# A minibinder for shikimate kinase

The surface this binder covers on bacterial shikimate kinase combines a helix face with the edge of a β-sheet, where nonpolar side chains lie among charged ones. The binder has a short opening strand and three helices.

Target sequence: MKIILIIGFMGCGKTTYGKKIAERLSCNFVDLDNKIQEYSEMSISSIFEKFGENYFRTIEHKTFIKVLSDIKETTVIAAGGGIITNVANLKHIQNCLTVFLDIPWKYFEDRLPNLRETRPLIKSKTSKEIYELWLARKNYYNKYADLTIKITQNNNYEK

Starting binder: MLEFDEEQGFIVLIIFNVLFEDPDKIEDSPDEAIEYINKYAKEDPEFGKEILAALKKIAEKFKKQ

The two are predicted to dock like this:
Amino acid sequence: MKIILIIGFMGCGKTTYGKKIAERLSCNFVDLDNKIQEYSEMSISSIFEKFGENYFRTIEHKTFIKVLSDIKETTVIAAGGGIITNVANLKHIQNCLTVFLDIPWKYFEDRLPNLRETRPLIKSKTSKEIYELWLARKNYYNKYADLTIKITQNNNYEK
Amino acid sequence: MLEFDEEQGFIVLIIFNVLFEDPDKIEDSPDEAIEYINKYAKEDPEFGKEILAALKKIAEKFKKQ
């Protein structure tokens, strides 16, 4: 039984790619953000708005541990972009086969208007601040990934 | 760092799943993994080398567990 953990910045296609992997392996797929919302009975936007990021990271960690403990067979998990920022998660991430979905900044930049509307972490950040966040997180993704998948498709709009 | 395009990534993960899912089940499914490795080693020796490097790195990681 193995855990394949998909990491990457917001909007990088973790859910889409993770579902494709799970289908080709004929195994289970879990979207961790959906589990957070299911267990908390709140949307992630509402959690950030009402309780702030630190509280969200606590719930994210507890949800991650519960999902890991409940798994009985090979499973692909798509994790939120901030999963690698909480030190409490790192020992558990190191027990997974961790795959980084690496999207060039340009493709992310083209999607920023939509991401700002739906992603509380970056809602009020400037493009420069988001680029610096992307760059800082890319260092962590590279550090903890076992494999990197480069996404280089030109103007691809598949979900 | 082991870097792959999207389709190469699927192939590596399929091979990993077959080889490292369960040692006892490797004997039940080894032909599929061998077919993938042999195919890419013949058609694309550079990717074949990258598959082997990926498998060695991953096996070493999980050997310590």
């Amino acid at each position: 039984m193995k855990i394949i953990l998909i990491i990457g910045f917001m909007g990088c296609g973790k859910t889409t790619y993770g579902k494709k992997i799970a289908e080709r392996l004929s195994c289970n797929f879990v979207d961790l953000d959906n589990k957070i919302q299911e267990y908390s009975e709140m949307s992630i936007s509402s959690i950030f708005e009402k309780f702030g990021e630190n509280y969200f990271r606590t719930i994210e960690h507890k949800t991650f541990i519960k999902v890991l403990s409940d798994i009985k067979e090979t499973t692909v998990i798509a994790a939120g972009g901030g999963i690698i920022t909480n030190v409490a998660n790192l020992k558990h991430i190191q027990n997974c086969l961790t795959v980084f979905l690496d999207i060039p900044w340009k493709y992310f930049e083209d999607r920023l208007p939509n991401l700002r509307e739906t992603r509380p972490l970056i809602k009020s950040k400037t493009s420069k601040e988001i680029y610096e966040l992307w760059l800082a997180r890319k260092n962590y993704y590279n550090k903890y990934a076992d494999l990197t998948i480069k996404i280089t498709q030109n103007n691809n709009y598949e979900k | 760092m082991l870097e792959f395009d999207e389709e190469q990534g699927f192939i590596v993960l399929i091979i990993f799943n077959v080889l490292f899912e369960d040692p006892d089940k490797i004997e039940d499914s080894p032909d599929e993994a061998i077919e993938y490795i042999n195919k890419y080693a013949k058609e694309d020796p550079e990717f074949g080398k990258e598959i082997l490097a990926a498998l060695k790195k991953i096996a070493e990681k999980f050997k310590k567990q």

The binder's strand pairs with the target backbone at T148 and K150. Its helix 1 lies across target Y17, I21, R24 and L25, and its helix 3 reaches Q94 to L97 and D146. All structures and outcomes here are computed, and none has been checked by experiment. Each step mutates the best design so far, the baseline, and is compared with it.

## The strand and helix 1

Step 1. Assuming the binder acquires M1Q and N17L, the complex is predicted to be more stable. In helix 1, N17 touches only target L25, whereas leucine also reaches K2, I4 and T74. A nonpolar side chain plausibly suits this partly greasy patch better than an amide. At the binder's tip, glutamine gives up methionine's contacts with target N142 and T148. Neither mutation is tested alone, and both enter the baseline.

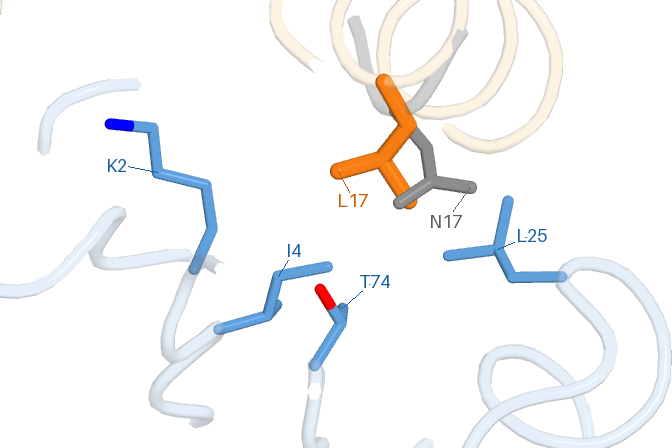
N17L beside target K2, I4, L25 and T74, with the old side chain gray, the new one orange and target residues blue. Only one of the repeated predictions is pictured each time, with dashes for its possible hydrogen bonds; the description keeps to bonds found in a majority of the models.

Step 2 brings E3V, E6L, F10L and I14R, and the computed consequence for complex formation is a gain. On the strand, V3 keeps the contact with target T148. In helix 1, L6 trades glutamate's hydrogen bonds to target Y17 and Y157 for nonpolar contact with Y17, K20 and I149, while L10 stays against I21 and R24. Binder R14 replaces isoleucine's contact with target L25 by a hydrogen bond to the R24 backbone. Better nonpolar fit may contribute, but the credit belongs to the group, and all four carry forward.

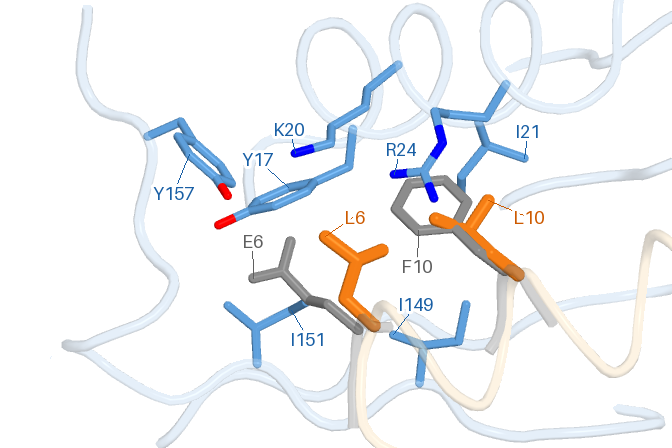
E6L and F10L among target Y17, K20, I21, R24 and I149.

Step 3. If F4H and E7D are applied, predicted binding goes down. Histidine preserves the strand's backbone hydrogen bonds and its contact with target L147, although it is more polar than phenylalanine. Aspartate, shorter than glutamate, loses the salt bridge from helix 1 to target R24. Either change could be costly, and the baseline stands.

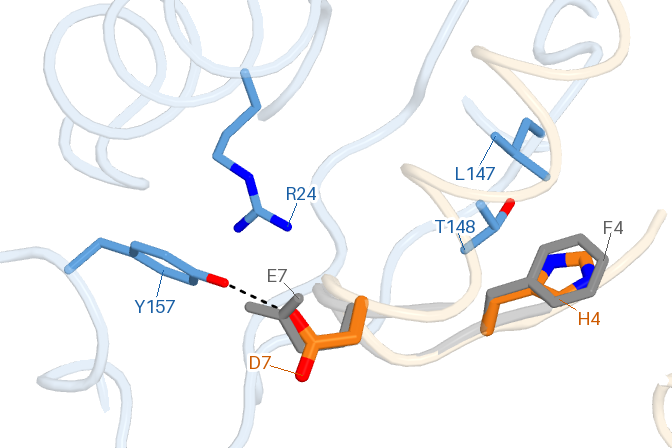
F4H and E7D with target R24, L147 and T148.

Step 4. With D5E and R14L, the modelled binder appears to hold the target less tightly. Position 5, in the loop after the strand, only grazes the target with either acid. L14 rests on target L25 but cannot make arginine's hydrogen bond to the R24 backbone, a possible reason for the decline. Both mutations are dropped.

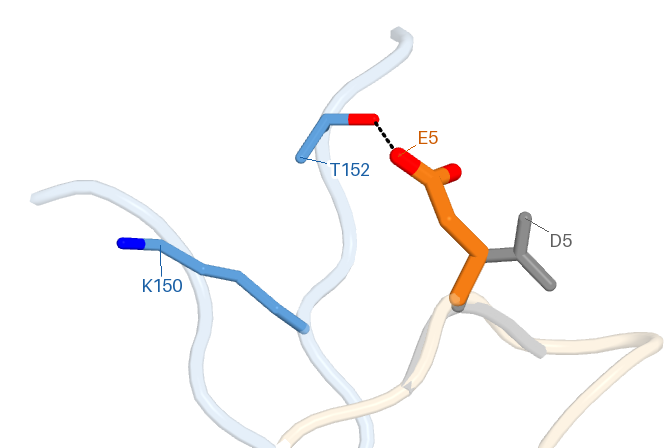
D5E near target K150 and T152.

Step 5. Given E7R and R14P, the complex is expected to be far less stable, and the pair is rejected. The binder cannot be placed reliably, so the explanation rests on chemistry. Arginine puts a positive charge where E7 pairs with target R24. Proline removes R14's hydrogen bond and probably distorts helix 1.

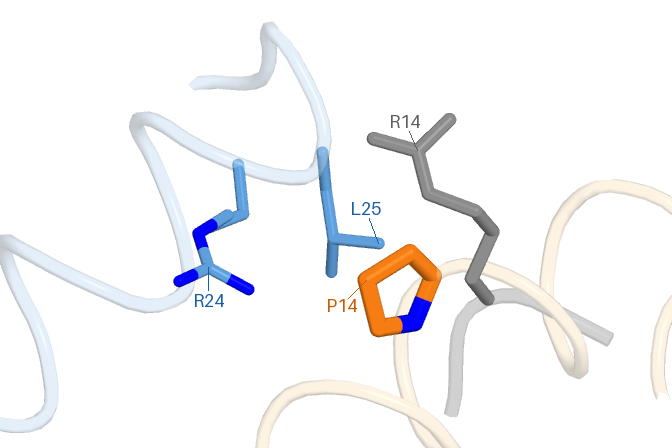
R14P beside target R24 and L25.

Step 6. For D5T and Y36E, the predicted consequence is a gain, and both join the baseline. Threonine, like aspartate, just brushes target I149 and K150, and position 36 in helix 2 makes no lasting contact before or after. Elsewhere, binder L17 picks up target K2 while binder L6 loses K20. These small shifts do not explain the improvement.

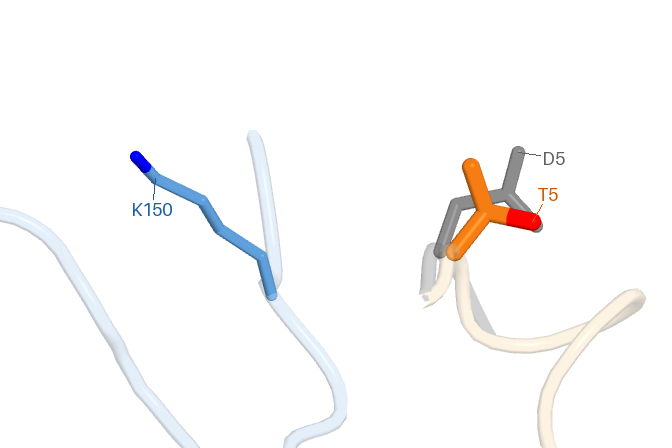
D5T near target K150.

## Helices 1 and 3 around the sheet

Step 7. If the binder takes E7Y and K57Y, computed binding falls. In helix 3, Y57 still touches target D146 and forms a hydrogen bond with it, where lysine bonds to its backbone. Y7, however, loses the salt bridge to target R24 and finds no replacement. That makes position 7 the likelier cause, though it is not isolated. The baseline is unchanged.

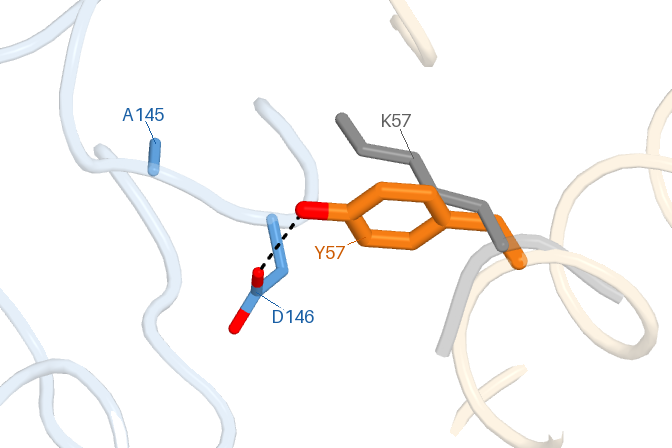
K57Y next to target A145 and D146.

Step 8. With F16E and K61F, the binder is predicted to bind far less tightly, and no trustworthy placement emerges. In the baseline, F16 of helix 1 covers target K2 and L97, a nonpolar contact for which glutamate is poorly suited. K61 of helix 3 forms a salt bridge with target D146 and hydrogen bonds to the Q94 and C96 backbone, none of which a phenyl ring can supply. Both mutations are discarded.

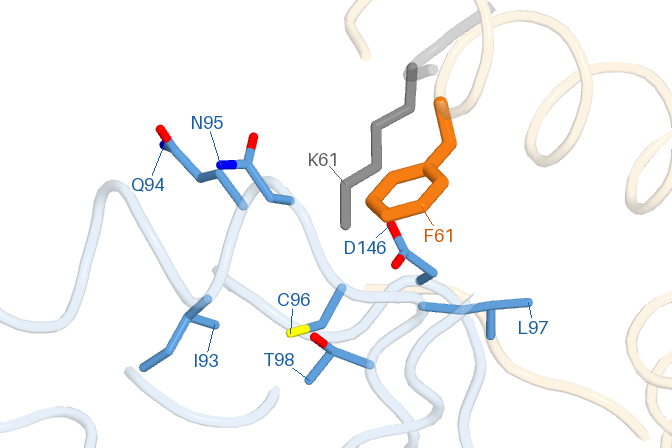
K61F laid onto the baseline's pose, with target Q94, C96, L97 and D146.

Step 9. Assuming F20Y and K57N, predicted stability is about the same as before. Either ring at position 20 of helix 1 only skims target K2. N57 gives up lysine's contacts with target D146, which suggests that they are dispensable. The baseline stays.

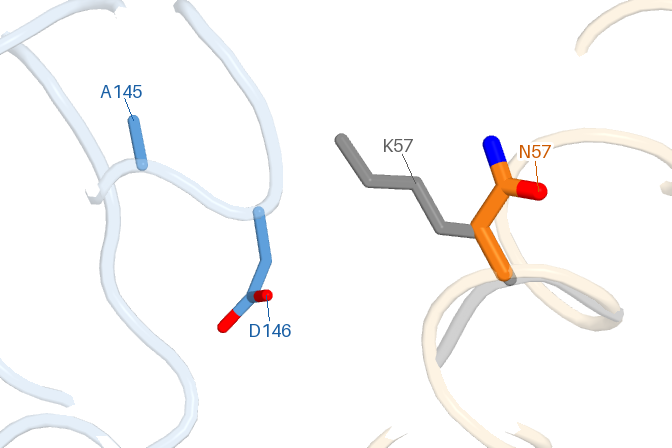
K57N near target A145 and D146.

Step 10 makes L52I alone, with no real difference in computed complex formation. Neither isomer at this helix 3 position keeps contact with the target, and the mutation is not adopted.

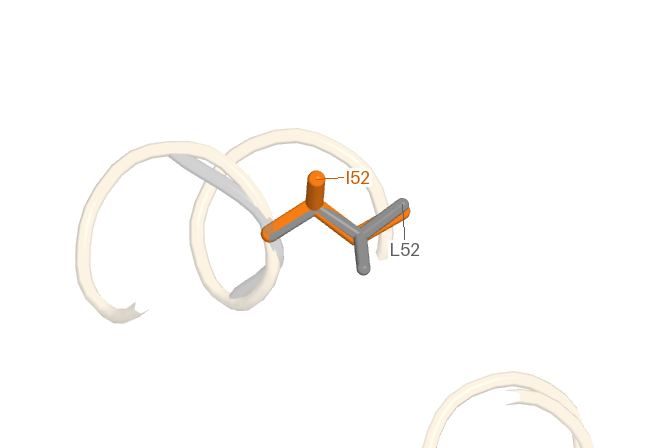
L52I, with no target residue close enough to draw.

Step 11. If L17R, E21N, K61I and F62W are applied, binding is expected to go down. In helix 1, R17 makes hydrogen bonds to the target backbone at L25 and S26 but loses leucine's contacts with K2 and I4. N21 keeps a hydrogen bond to target T74 while letting go of M1 and K2. In helix 3, I61 touches target L97 and D146 without lysine's salt bridge or hydrogen bonds, and W62 keeps L97 but exchanges N95 and C96 for K2. The new contacts apparently fail to repay the losses, and the whole set is left behind.

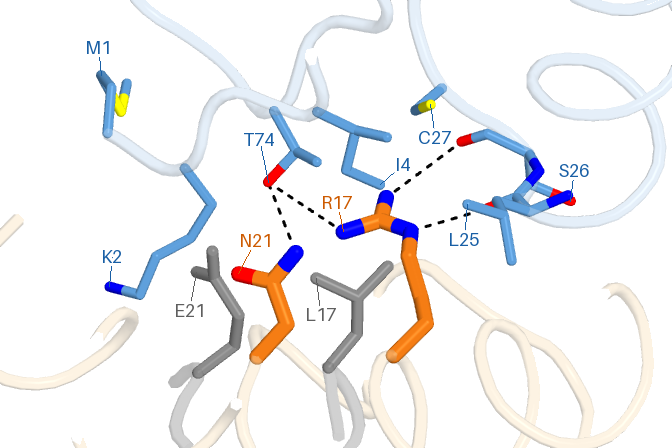
L17R and E21N with target M1, K2, I4, L25, S26 and T74.

Step 12. With F16Y, the modelled binder appears to bind more tightly. Tyrosine covers target K2 and L97 just as phenylalanine does. Nearby, binder E21 gains a salt bridge to K2, binder F62 reaches K2 and binder K25 meets target S26, while binder L17 loses K2 and I4, and E21 loses its bond to T74. The ring may preserve the packing while its hydroxyl suits the polar surroundings. This lone mutation earns the credit and enters the baseline.

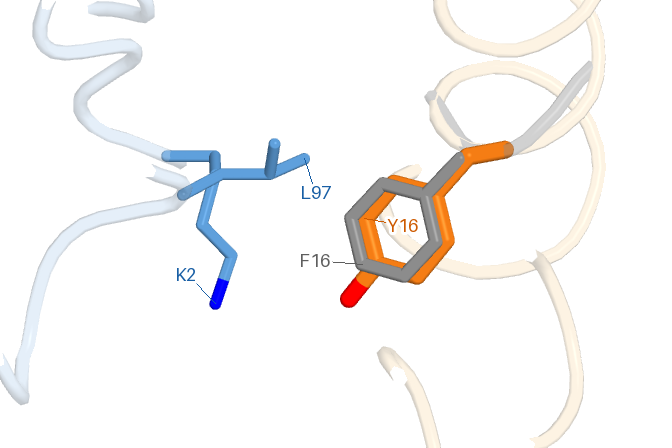
F16Y against target K2 and L97.

## The rim and the supporting helices

Step 13. Should the binder acquire Y40V, the complex is predicted to be less stable. Neither residue at this helix 2 position holds a target contact, yet binder E21 loses its salt bridge to target K2 and binder L13 leaves target L147. Removing a large ring may alter the support behind helix 1. Y40 stays.

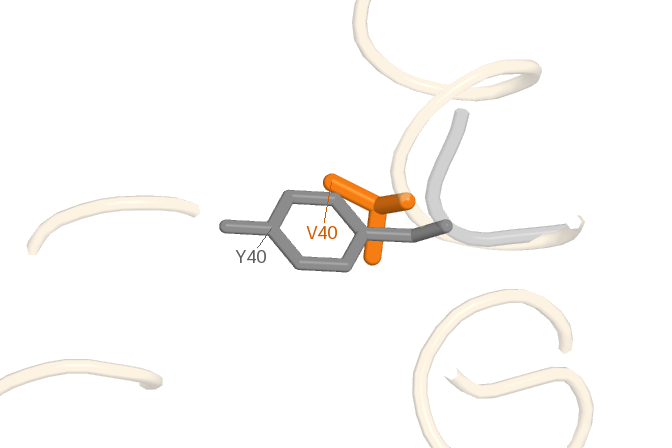
Y40V, with no target residue within drawing range.

Step 14 combines L52I and A54V in helix 3, and the computed result is a loss. I52 again stays clear of the target, while valine, bulkier than alanine, comes just within reach of target D146 and L147. The same L13 contact and E21 salt bridge disappear. Since L52I was neutral on an earlier baseline, crowding by V54 is the likelier cause. Neither is kept.

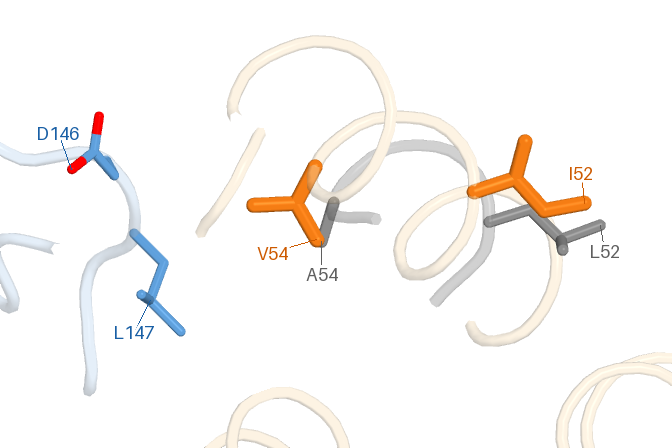
A54V and L52I, with target D146 and L147.

Step 15. If D24N is applied, predicted binding stays roughly flat. This binder loop position has no lasting target contact, charged or neutral, although neighboring K25 slips off target S26. The baseline keeps D24.

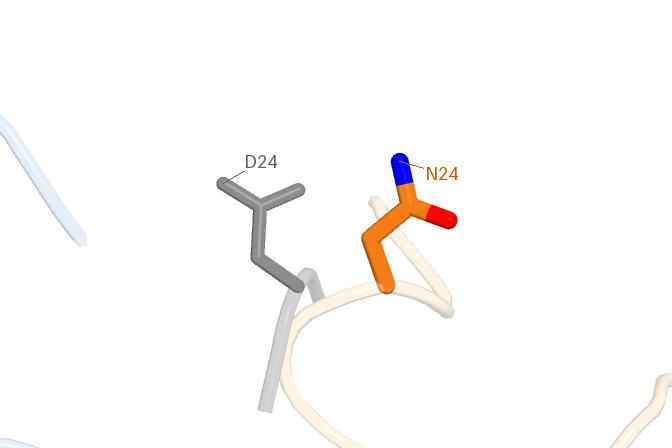
D24N, with no target residue near enough to show.

Step 16. With L2I and L19T, the binder is predicted to hold less tightly. I2 loses the backbone hydrogen bond that pairs the strand with target T148. Position 19 makes no steady contact either way, but threonine is less favorable in a helix, and binder K25 loses its salt bridge to target E73. Either mutation could be responsible, and both are dropped.

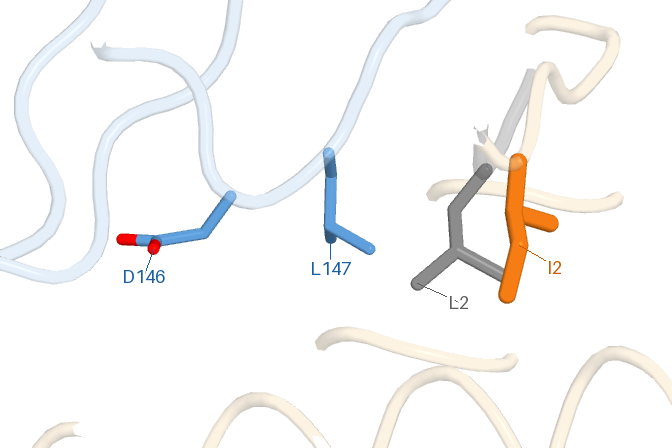
L2I near target D146 and L147.

Step 17. Assuming the binder acquires K57E, the complex is expected to be about as stable as before. The contacts with target D146 vanish, as they do with asparagine, so even a reversed charge seems tolerable at this position in helix 3. The baseline retains K57.

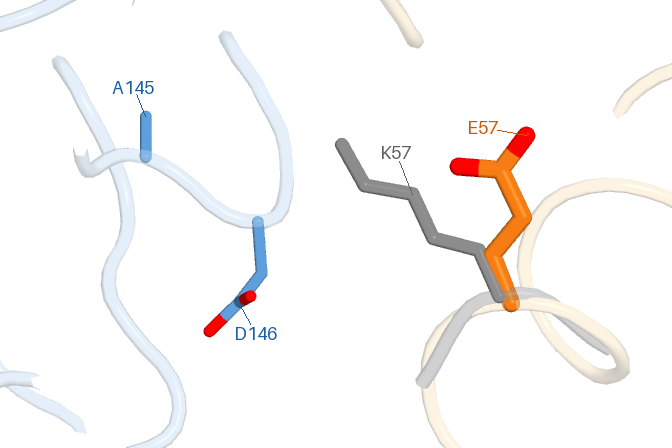
K57E near target A145 and D146.

## The interface as a whole

The best design is the baseline from step 12, carrying M1Q, E3V, D5T, E6L, F10L, I14R, F16Y, N17L and Y36E. Its predicted interface is confidently placed and far better than the starting one.

Final binder: QLVFTLEQGLIVLRIYLVLFEDPDKIEDSPDEAIEEINKYAKEDPEFGKEILAALKKIAEKFKKQ

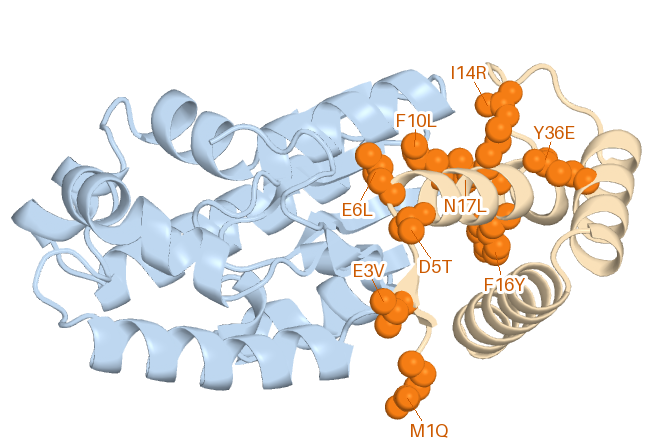
The final complex, with the target pale blue, the binder pale orange and side chains that differ from the start as orange spheres.

The predictions favor a binder whose L2 and F4 pair with the target backbone at T148 and K150, and whose leucines at 6, 10, 13 and 17 cover the nonpolar stretch around target Y17, I21, L25 and L147. Position 16 does best with an aromatic ring over target K2 and L97, tyrosine ahead of phenylalanine. Binder I58 and F62 also cover L97.

Around that center, the predictions favor binder E7 near target R24, R14 near R24 and L25, E21 at K2, and K61 at D146 and the Q94 and C96 backbone. These preferences are less certain, because those positions change only alongside others. Binder positions 24 and 57 look permissive. The computed losses argue against shrinking Y40, enlarging A54, loosening the strand pairing, placing proline in helix 1, or putting a charge at 16 or 17.